Interviewer: The target is the BRCT domain of DNA ligase from Thermus thermophilus.

Target sequence: KGGEALKGLTFVITGELSRPREEVKALLRRLGAKVTDSVSRKTSYLVVGENPGSKLEKARALGVPTLTEEELYRLLEARTGKKAEELV

Starting minibinder: SEPTYSAAEIEAAIDAGVAIAEAILKNGGKEAEKEAEGVVVSPEKQEEIEIIAEDFVESGDSSVVRDFLRESENSKLLLYIKYFIKVVARLRQ

This is the structural model for those sequences.
Amino acid sequence: KGGEALKGLTFVITGELSRPREEVKALLRRLGAKVTDSVSRKTSYLVVGENPGSKLEKARALGVPTLTEEELYRLLEARTGKKAEELV
Amino acid sequence: SEPTYSAAEIEAAIDAGVAIAEAILKNGGKEAEKEAEGVVVSPEKQEEIEIIAEDFVESGDSSVVRDFLRESENSKLLLYIKYFIKVVARLRQ
């Protein structure tokens, strides 16, 4: 489902994605998610691109699950029932 | 314009703010009435600080808020500290 598919979830993006990160953030917010810069225990997933830096270590320390960009799109497809091509 | 702060002054401000929040967590806090009504923190930063405050209240661990404050603009440091304390007090009421 579109506007509420990710309600209650909080994402942080680190590293470089294949799409501009601001486009990915906007997509996640459009689907109801919160997107923050800081990793915390409230973070549902850390989306990990290329060269992720210190946020990956923080996520591991706090027990925050990670997703690759591909895994993110599979999650979005599962939650919305739409193919990734339709979402972007 | 805000004066330039040394690293030691920044750490002291962070320590003081966290100590206030820890006291609220331990002792319970009265709601901060009308405190910081004129404080201008962007909606995006308000959302982030609220999540950080929830983490702090639920875990008792100040490491996330300290990292956030260390990475913030020095000119916004005191504003973010005040907002964080306000949210912690609200959550503990």

All structures and binding outcomes here are computational estimates, and none has been measured.

What does S59T do in the binder's third helix?

Designer: Predicted affinity decreases. S59 rests against target R41, whereas threonine only grazes it. Binder D55 also loses its hydrogen bond to the R41 backbone, and target K58 switches its salt bridge from binder D67 to E71. The added methyl group may disturb the fit in this setting. The starting design stays.

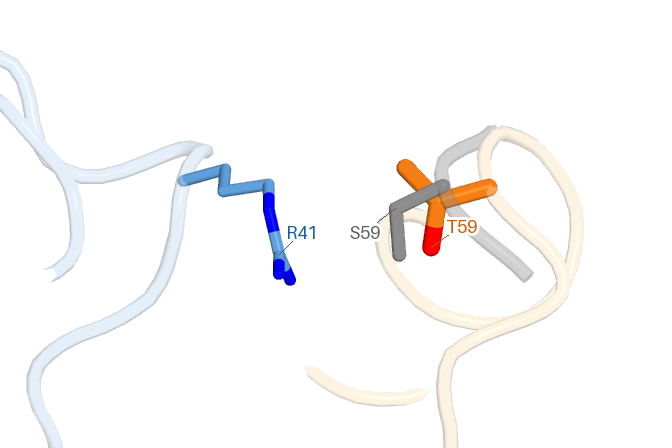
S59T beside target R41, with the old side chain in gray, the new one in orange and the target in blue. Only one of the repeated predictions is pictured each time, with dashes for its possible hydrogen bonds; a bond that most other predictions lack is treated as absent in the text.

Interviewer: What about I51Y, E58Y and D61L together?

Designer: Predicted affinity falls sharply, so they are dropped. Originally, I51 lies against target K34 and K42, while E58 and the loop residue D61 form salt bridges with target K42 and R41, respectively. The variant cannot be placed reliably on the target. Removing two acids facing positive charges could be responsible, as could the bulk at 51.

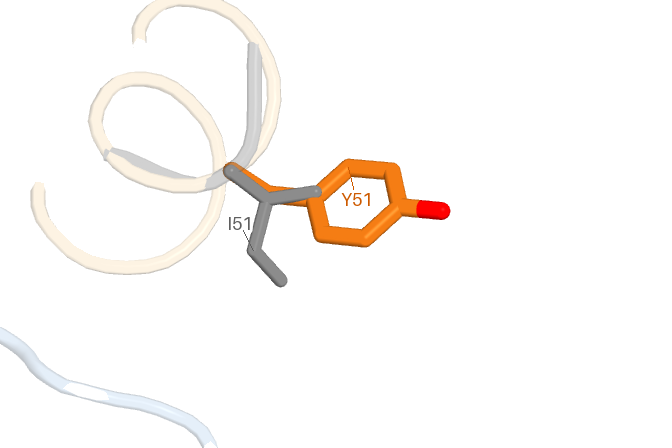
I51Y, with the old binder superimposed on the new pose.

Interviewer: How does the variant with E47Y, S59W and F68N fare?

Designer: It is expected to hurt badly and is set aside. Before the change, E47 contacts target K34, S59 meets target R41, and F68 in helix 4 brushes target S38. Afterward, the binding pose is uncertain. Two large aromatics on helix 3 might crowd the interface, but no substitution can be singled out.

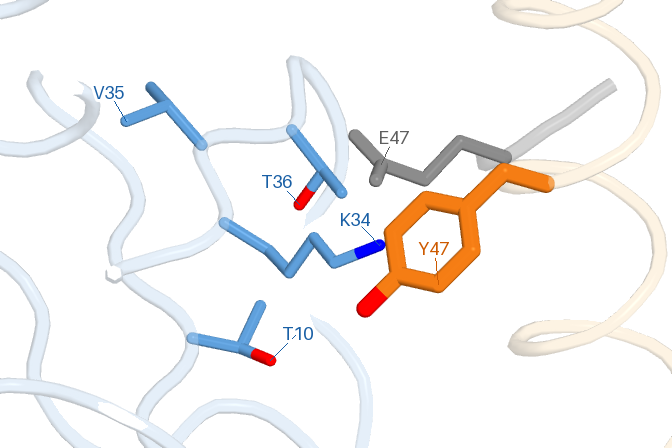
E47Y with target T10, K34, V35 and T36.

Interviewer: And E44D, E58D and L78F?

Designer: Predicted affinity increases, making this the best design so far. The shorter D58 keeps the salt bridge to target K42. D44 gives up a bridge to target R29 but also escapes the nearby negative charge of target D37. Position 78, in helix 5, has no lasting target contact either way, and binder I51 loses touch with target K34. Less repulsion or a better-fitting acid might explain the gain.

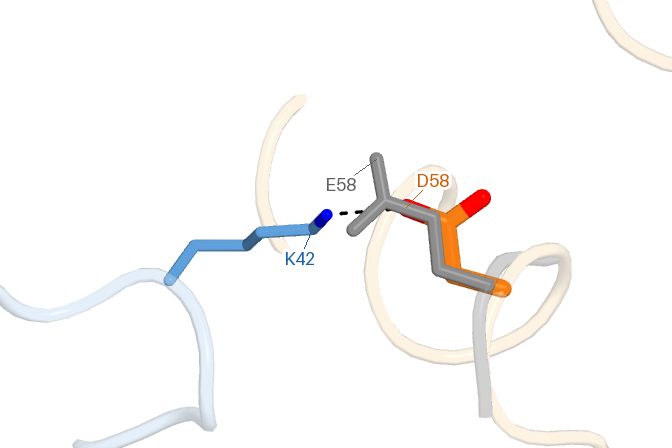
E58D beside target K42.

Interviewer: With those three carried forward, what do F68A and E73D do?

Designer: Predicted affinity is essentially unchanged, and neither is kept. Alanine at 68 skims target S38 much as phenylalanine does, and loop position 73 stays out of the interface. Binder I51 regains target K34 without an evident net benefit.

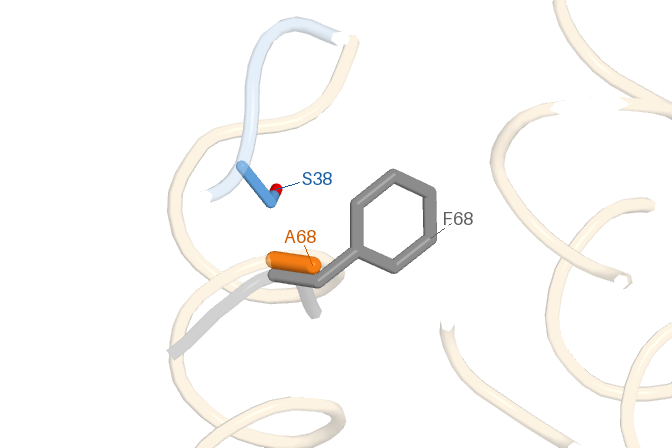
F68A beside target S38.

Interviewer: What comes of D58E, S63D and Q93R?

Designer: Predicted affinity probably decreases, so the best design so far stands. Either acid at 58 pairs with target K42. D63, in helix 4, gains a glancing contact with target K58, terminal position 93 remains unengaged, and binder I51 again reaches target K34. These contacts don't explain a loss.

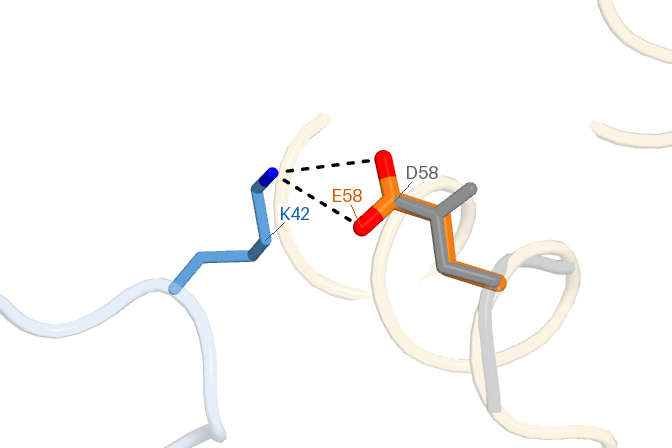
D58E beside target K42.

Interviewer: What about A21L in helix 1?

Designer: It is predicted to stabilize the complex and is carried forward. Neither residue contacts the target consistently, but binder I51 recovers its packing against target K34. That contact also returns in variants that don't improve, so it is an incomplete explanation. The larger leucine may improve packing within the binder.

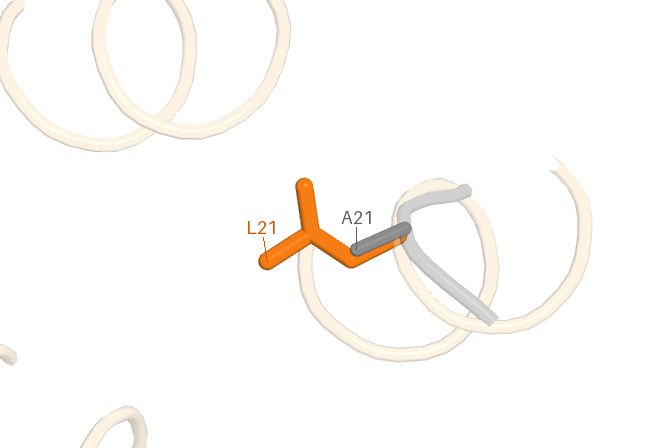
A21L in the binder's first helix.

Interviewer: And L77F in helix 5?

Designer: Predicted affinity holds about level, so L77 stays. Neither side chain engages the target. Elsewhere, binder E54 gains contact with target K42, while binder E48 and I51 lose packing against target D37 and K34, respectively. These shifts may offset one another.

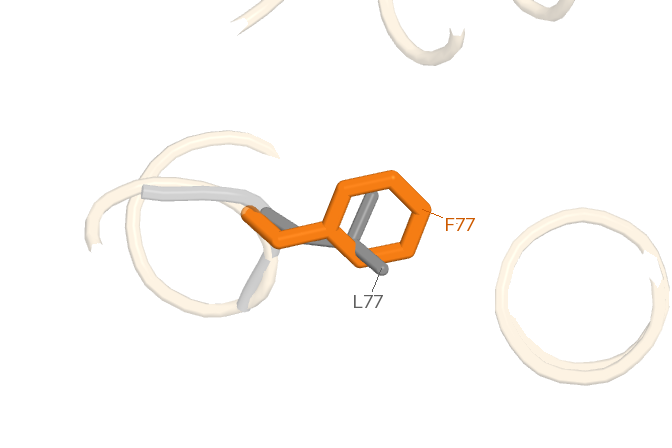
L77F in the binder's fifth helix.

Interviewer: What happens with I20R?

Designer: It is expected to hurt and is not retained. Position 20 makes no persistent target contact before or after, and binder E54 and D58 actually gain packing against target K42. The interface offers no clear cause, though replacing a hydrophobic side chain with a charged one may unsettle the binder's fold.

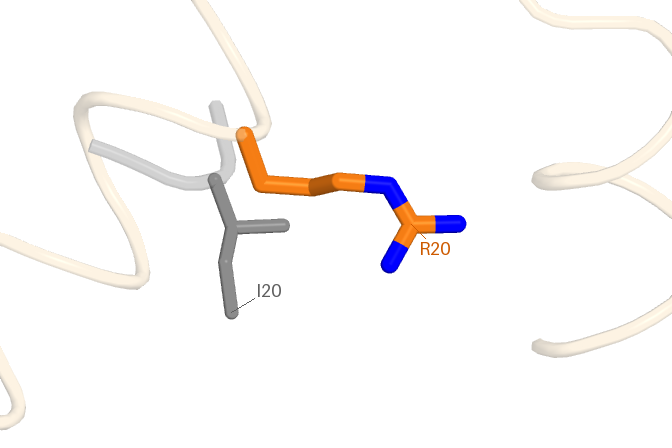
I20R in the binder's first helix.

Interviewer: How does S59Q compare with the best design so far?

Designer: Predicted affinity drops steeply, and serine stays. Glutamine still lies against target R41, but binder D55 loses its salt bridge, packing and backbone hydrogen bond with that arginine. The longer side chain plausibly gets in the way of this pairing. A substitution can preserve its own contact while costing a neighbor its partner.

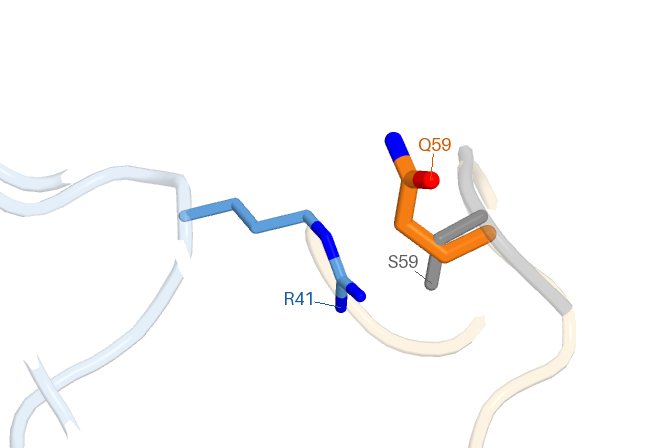
S59Q beside target R41.

Interviewer: What if S59T and F68A come together?

Designer: The pair is expected to help, and both join the best design so far. T59 sits against target R41 as serine does, and position 68 still only brushes target S38. Earlier, S59T alone is unfavorable and F68A with E73D is neutral. Threonine's fit therefore seems to depend on its surroundings, whether the smaller residue at 68 or the substitutions already adopted.

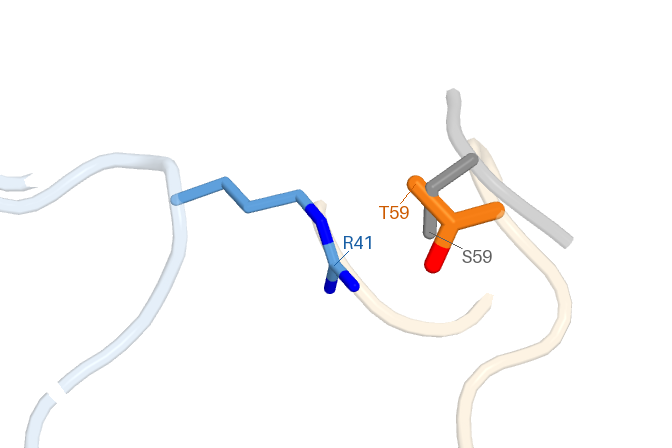
S59T beside target R41.

Interviewer: From there, what do the reversions D58E and A68F do?

Designer: They are predicted to destabilize the complex greatly, so D58 and A68 remain. The bridge from 58 to target K42 and the light touch from 68 to target S38 both persist. However, binder D55 loses packing against target S40 and K42, along with its hydrogen bond to the target R41 backbone. A new bridge from binder K45 to target D37 apparently cannot compensate. One or both larger side chains may shift how helix 3 sits.

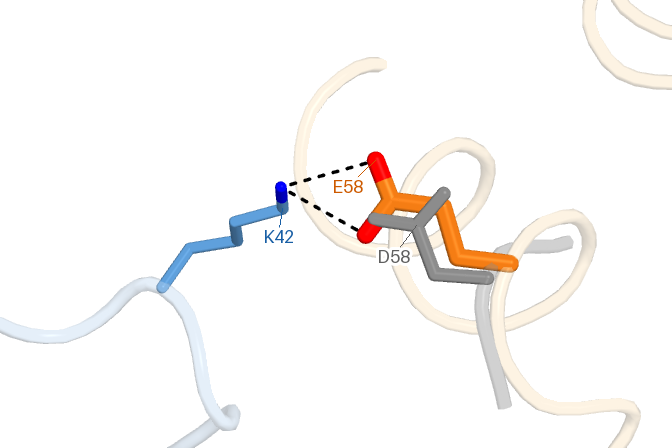
D58E with target K42.

Interviewer: What about D61E with S63K?

Designer: Predicted affinity decreases markedly, and both are discarded. E61 keeps the salt bridge to target R41 but loses the packing that D61 provides. S63, which by now hydrogen-bonds to target K58, becomes a lysine that hardly reaches it and carries the same charge. Binder D55 also loses contact with target K42. These losses seem to outweigh new links from binder D44 to target R29 and from binder E71 to target S38 and K58.

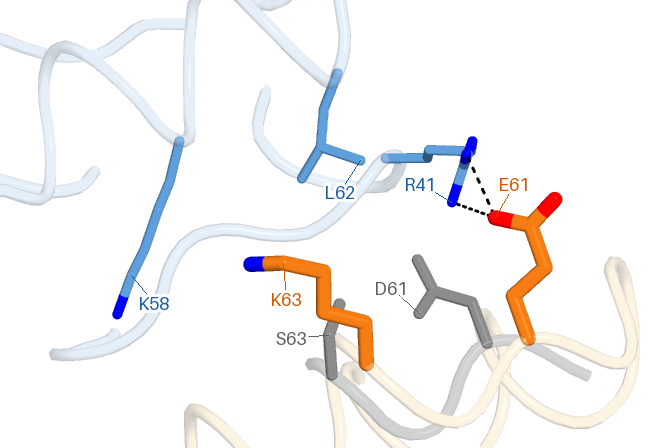
D61E and S63K with target R41, K58 and L62.

Interviewer: And D67Y with E71W in helix 4?

Designer: They are expected to hurt severely and are left out. D67 packs and forms a salt bridge with target K58; tyrosine instead hydrogen-bonds to target S54 and the K55 backbone, and leans on K55. Position 71 moves from target S38 to K55, and binder V64 loses target S40. The aromatic contacts appear to be a poor exchange for the charge pair and original packing.

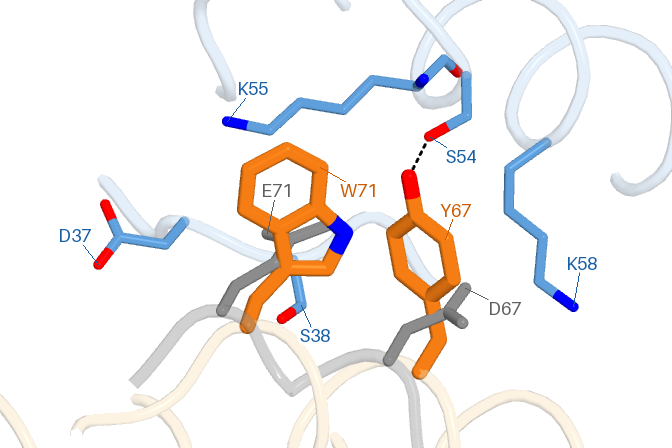
D67Y and E71W with target D37, S38, S54, K55 and K58.

Interviewer: What does V64N do alone?

Designer: It causes a large decrease in predicted affinity, so valine stays. V64 nestles against target S40, whereas the asparagine variant has no dependable pose. The side chains are similar in size, which suggests that this spot suits a nonpolar surface. Burying an amide is costly without hydrogen-bond partners.

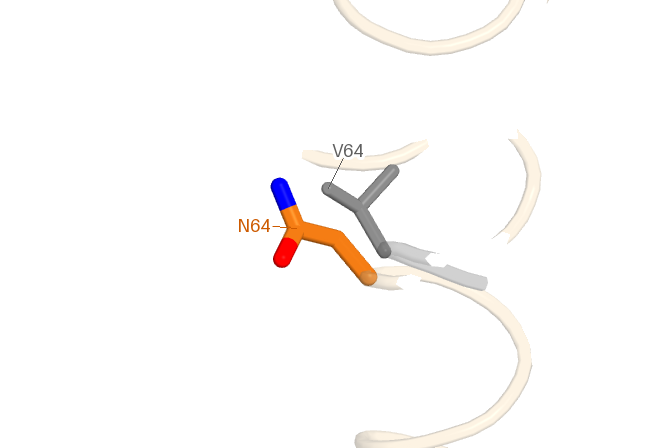
V64N, with the old binder overlaid on the new pose.

Interviewer: How about K26E, K30E and E37A?

Designer: Predicted affinity stays about the same, and they are not adopted. These positions, in helix 1, helix 2 and a binder loop, lack stable target contacts in either form. Making the binder more negative away from the interface seems to add little.

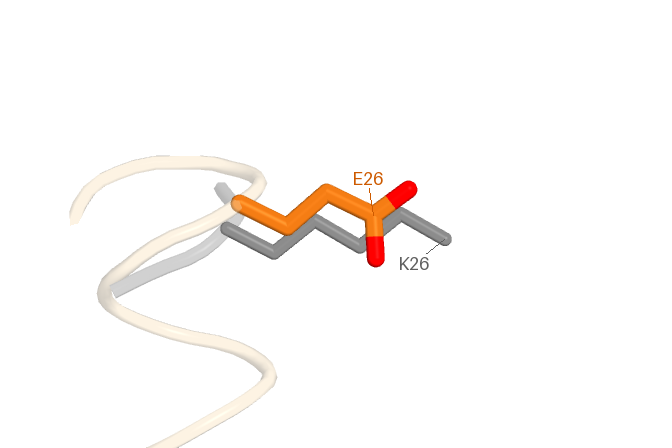
K26E in the binder's first helix.

Interviewer: And R66K?

Designer: It is predicted to be neutral, so R66 stays. Although next to binder D67 in helix 4, neither residue holds a target contact, and the positive charge is conserved.

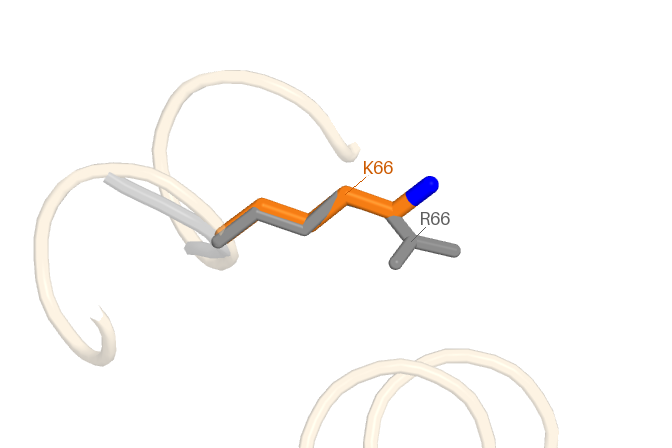
R66K in the binder's fourth helix.

Interviewer: Which design comes out best overall?

Designer: The one carrying A21L, E44D, E58D, S59T, F68A and L78F. Its predicted affinity is far higher than that of the starting design, and its interface is modelled with confidence.

Final sequence: SEPTYSAAEIEAAIDAGVAILEAILKNGGKEAEKEAEGVVVSPDKQEEIEIIAEDFVDTGDSSVVRDALRESENSKLFLYIKYFIKVVARLRQ

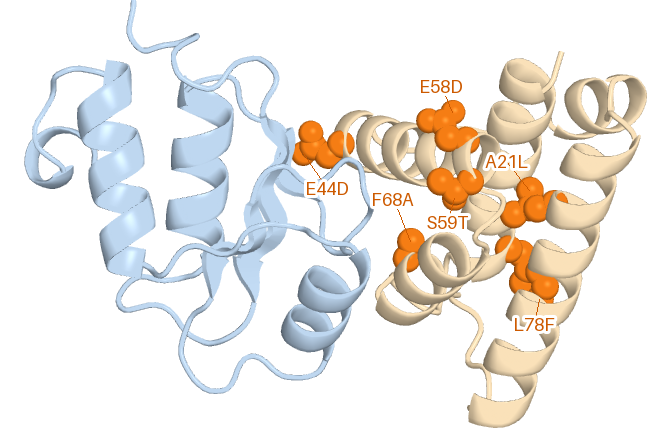
The whole final complex, with the target in pale blue, the binder in pale orange and side chains that differ from the start as orange spheres.

Interviewer: What does this target want from a binder?

Designer: The predictions favor short acids facing the target's positive charges: binder D55 and D61 at R41, D58 at K42, and D67 at K58. D55 looks central, since several unfavorable variants erode its contacts. Around these, binder I51 and V64 supply nonpolar packing, the first against target K34 and K42 and the second against target S40. Binder E48 hydrogen-bonds to the target's D37–S38 loop and binder S63 to target K58, while binder E47 and E71 rest against target K34 and S38, respectively.

The predictions also favor a small residue at binder position 59, with threonine doing well alongside A68. They argue against long side chains at 59 and a polar amide at 64. Less directly, because the substitutions come in groups, they discourage lengthening the acids at 58 and 61, placing lysine at 63, or adding large aromatics across the binding face.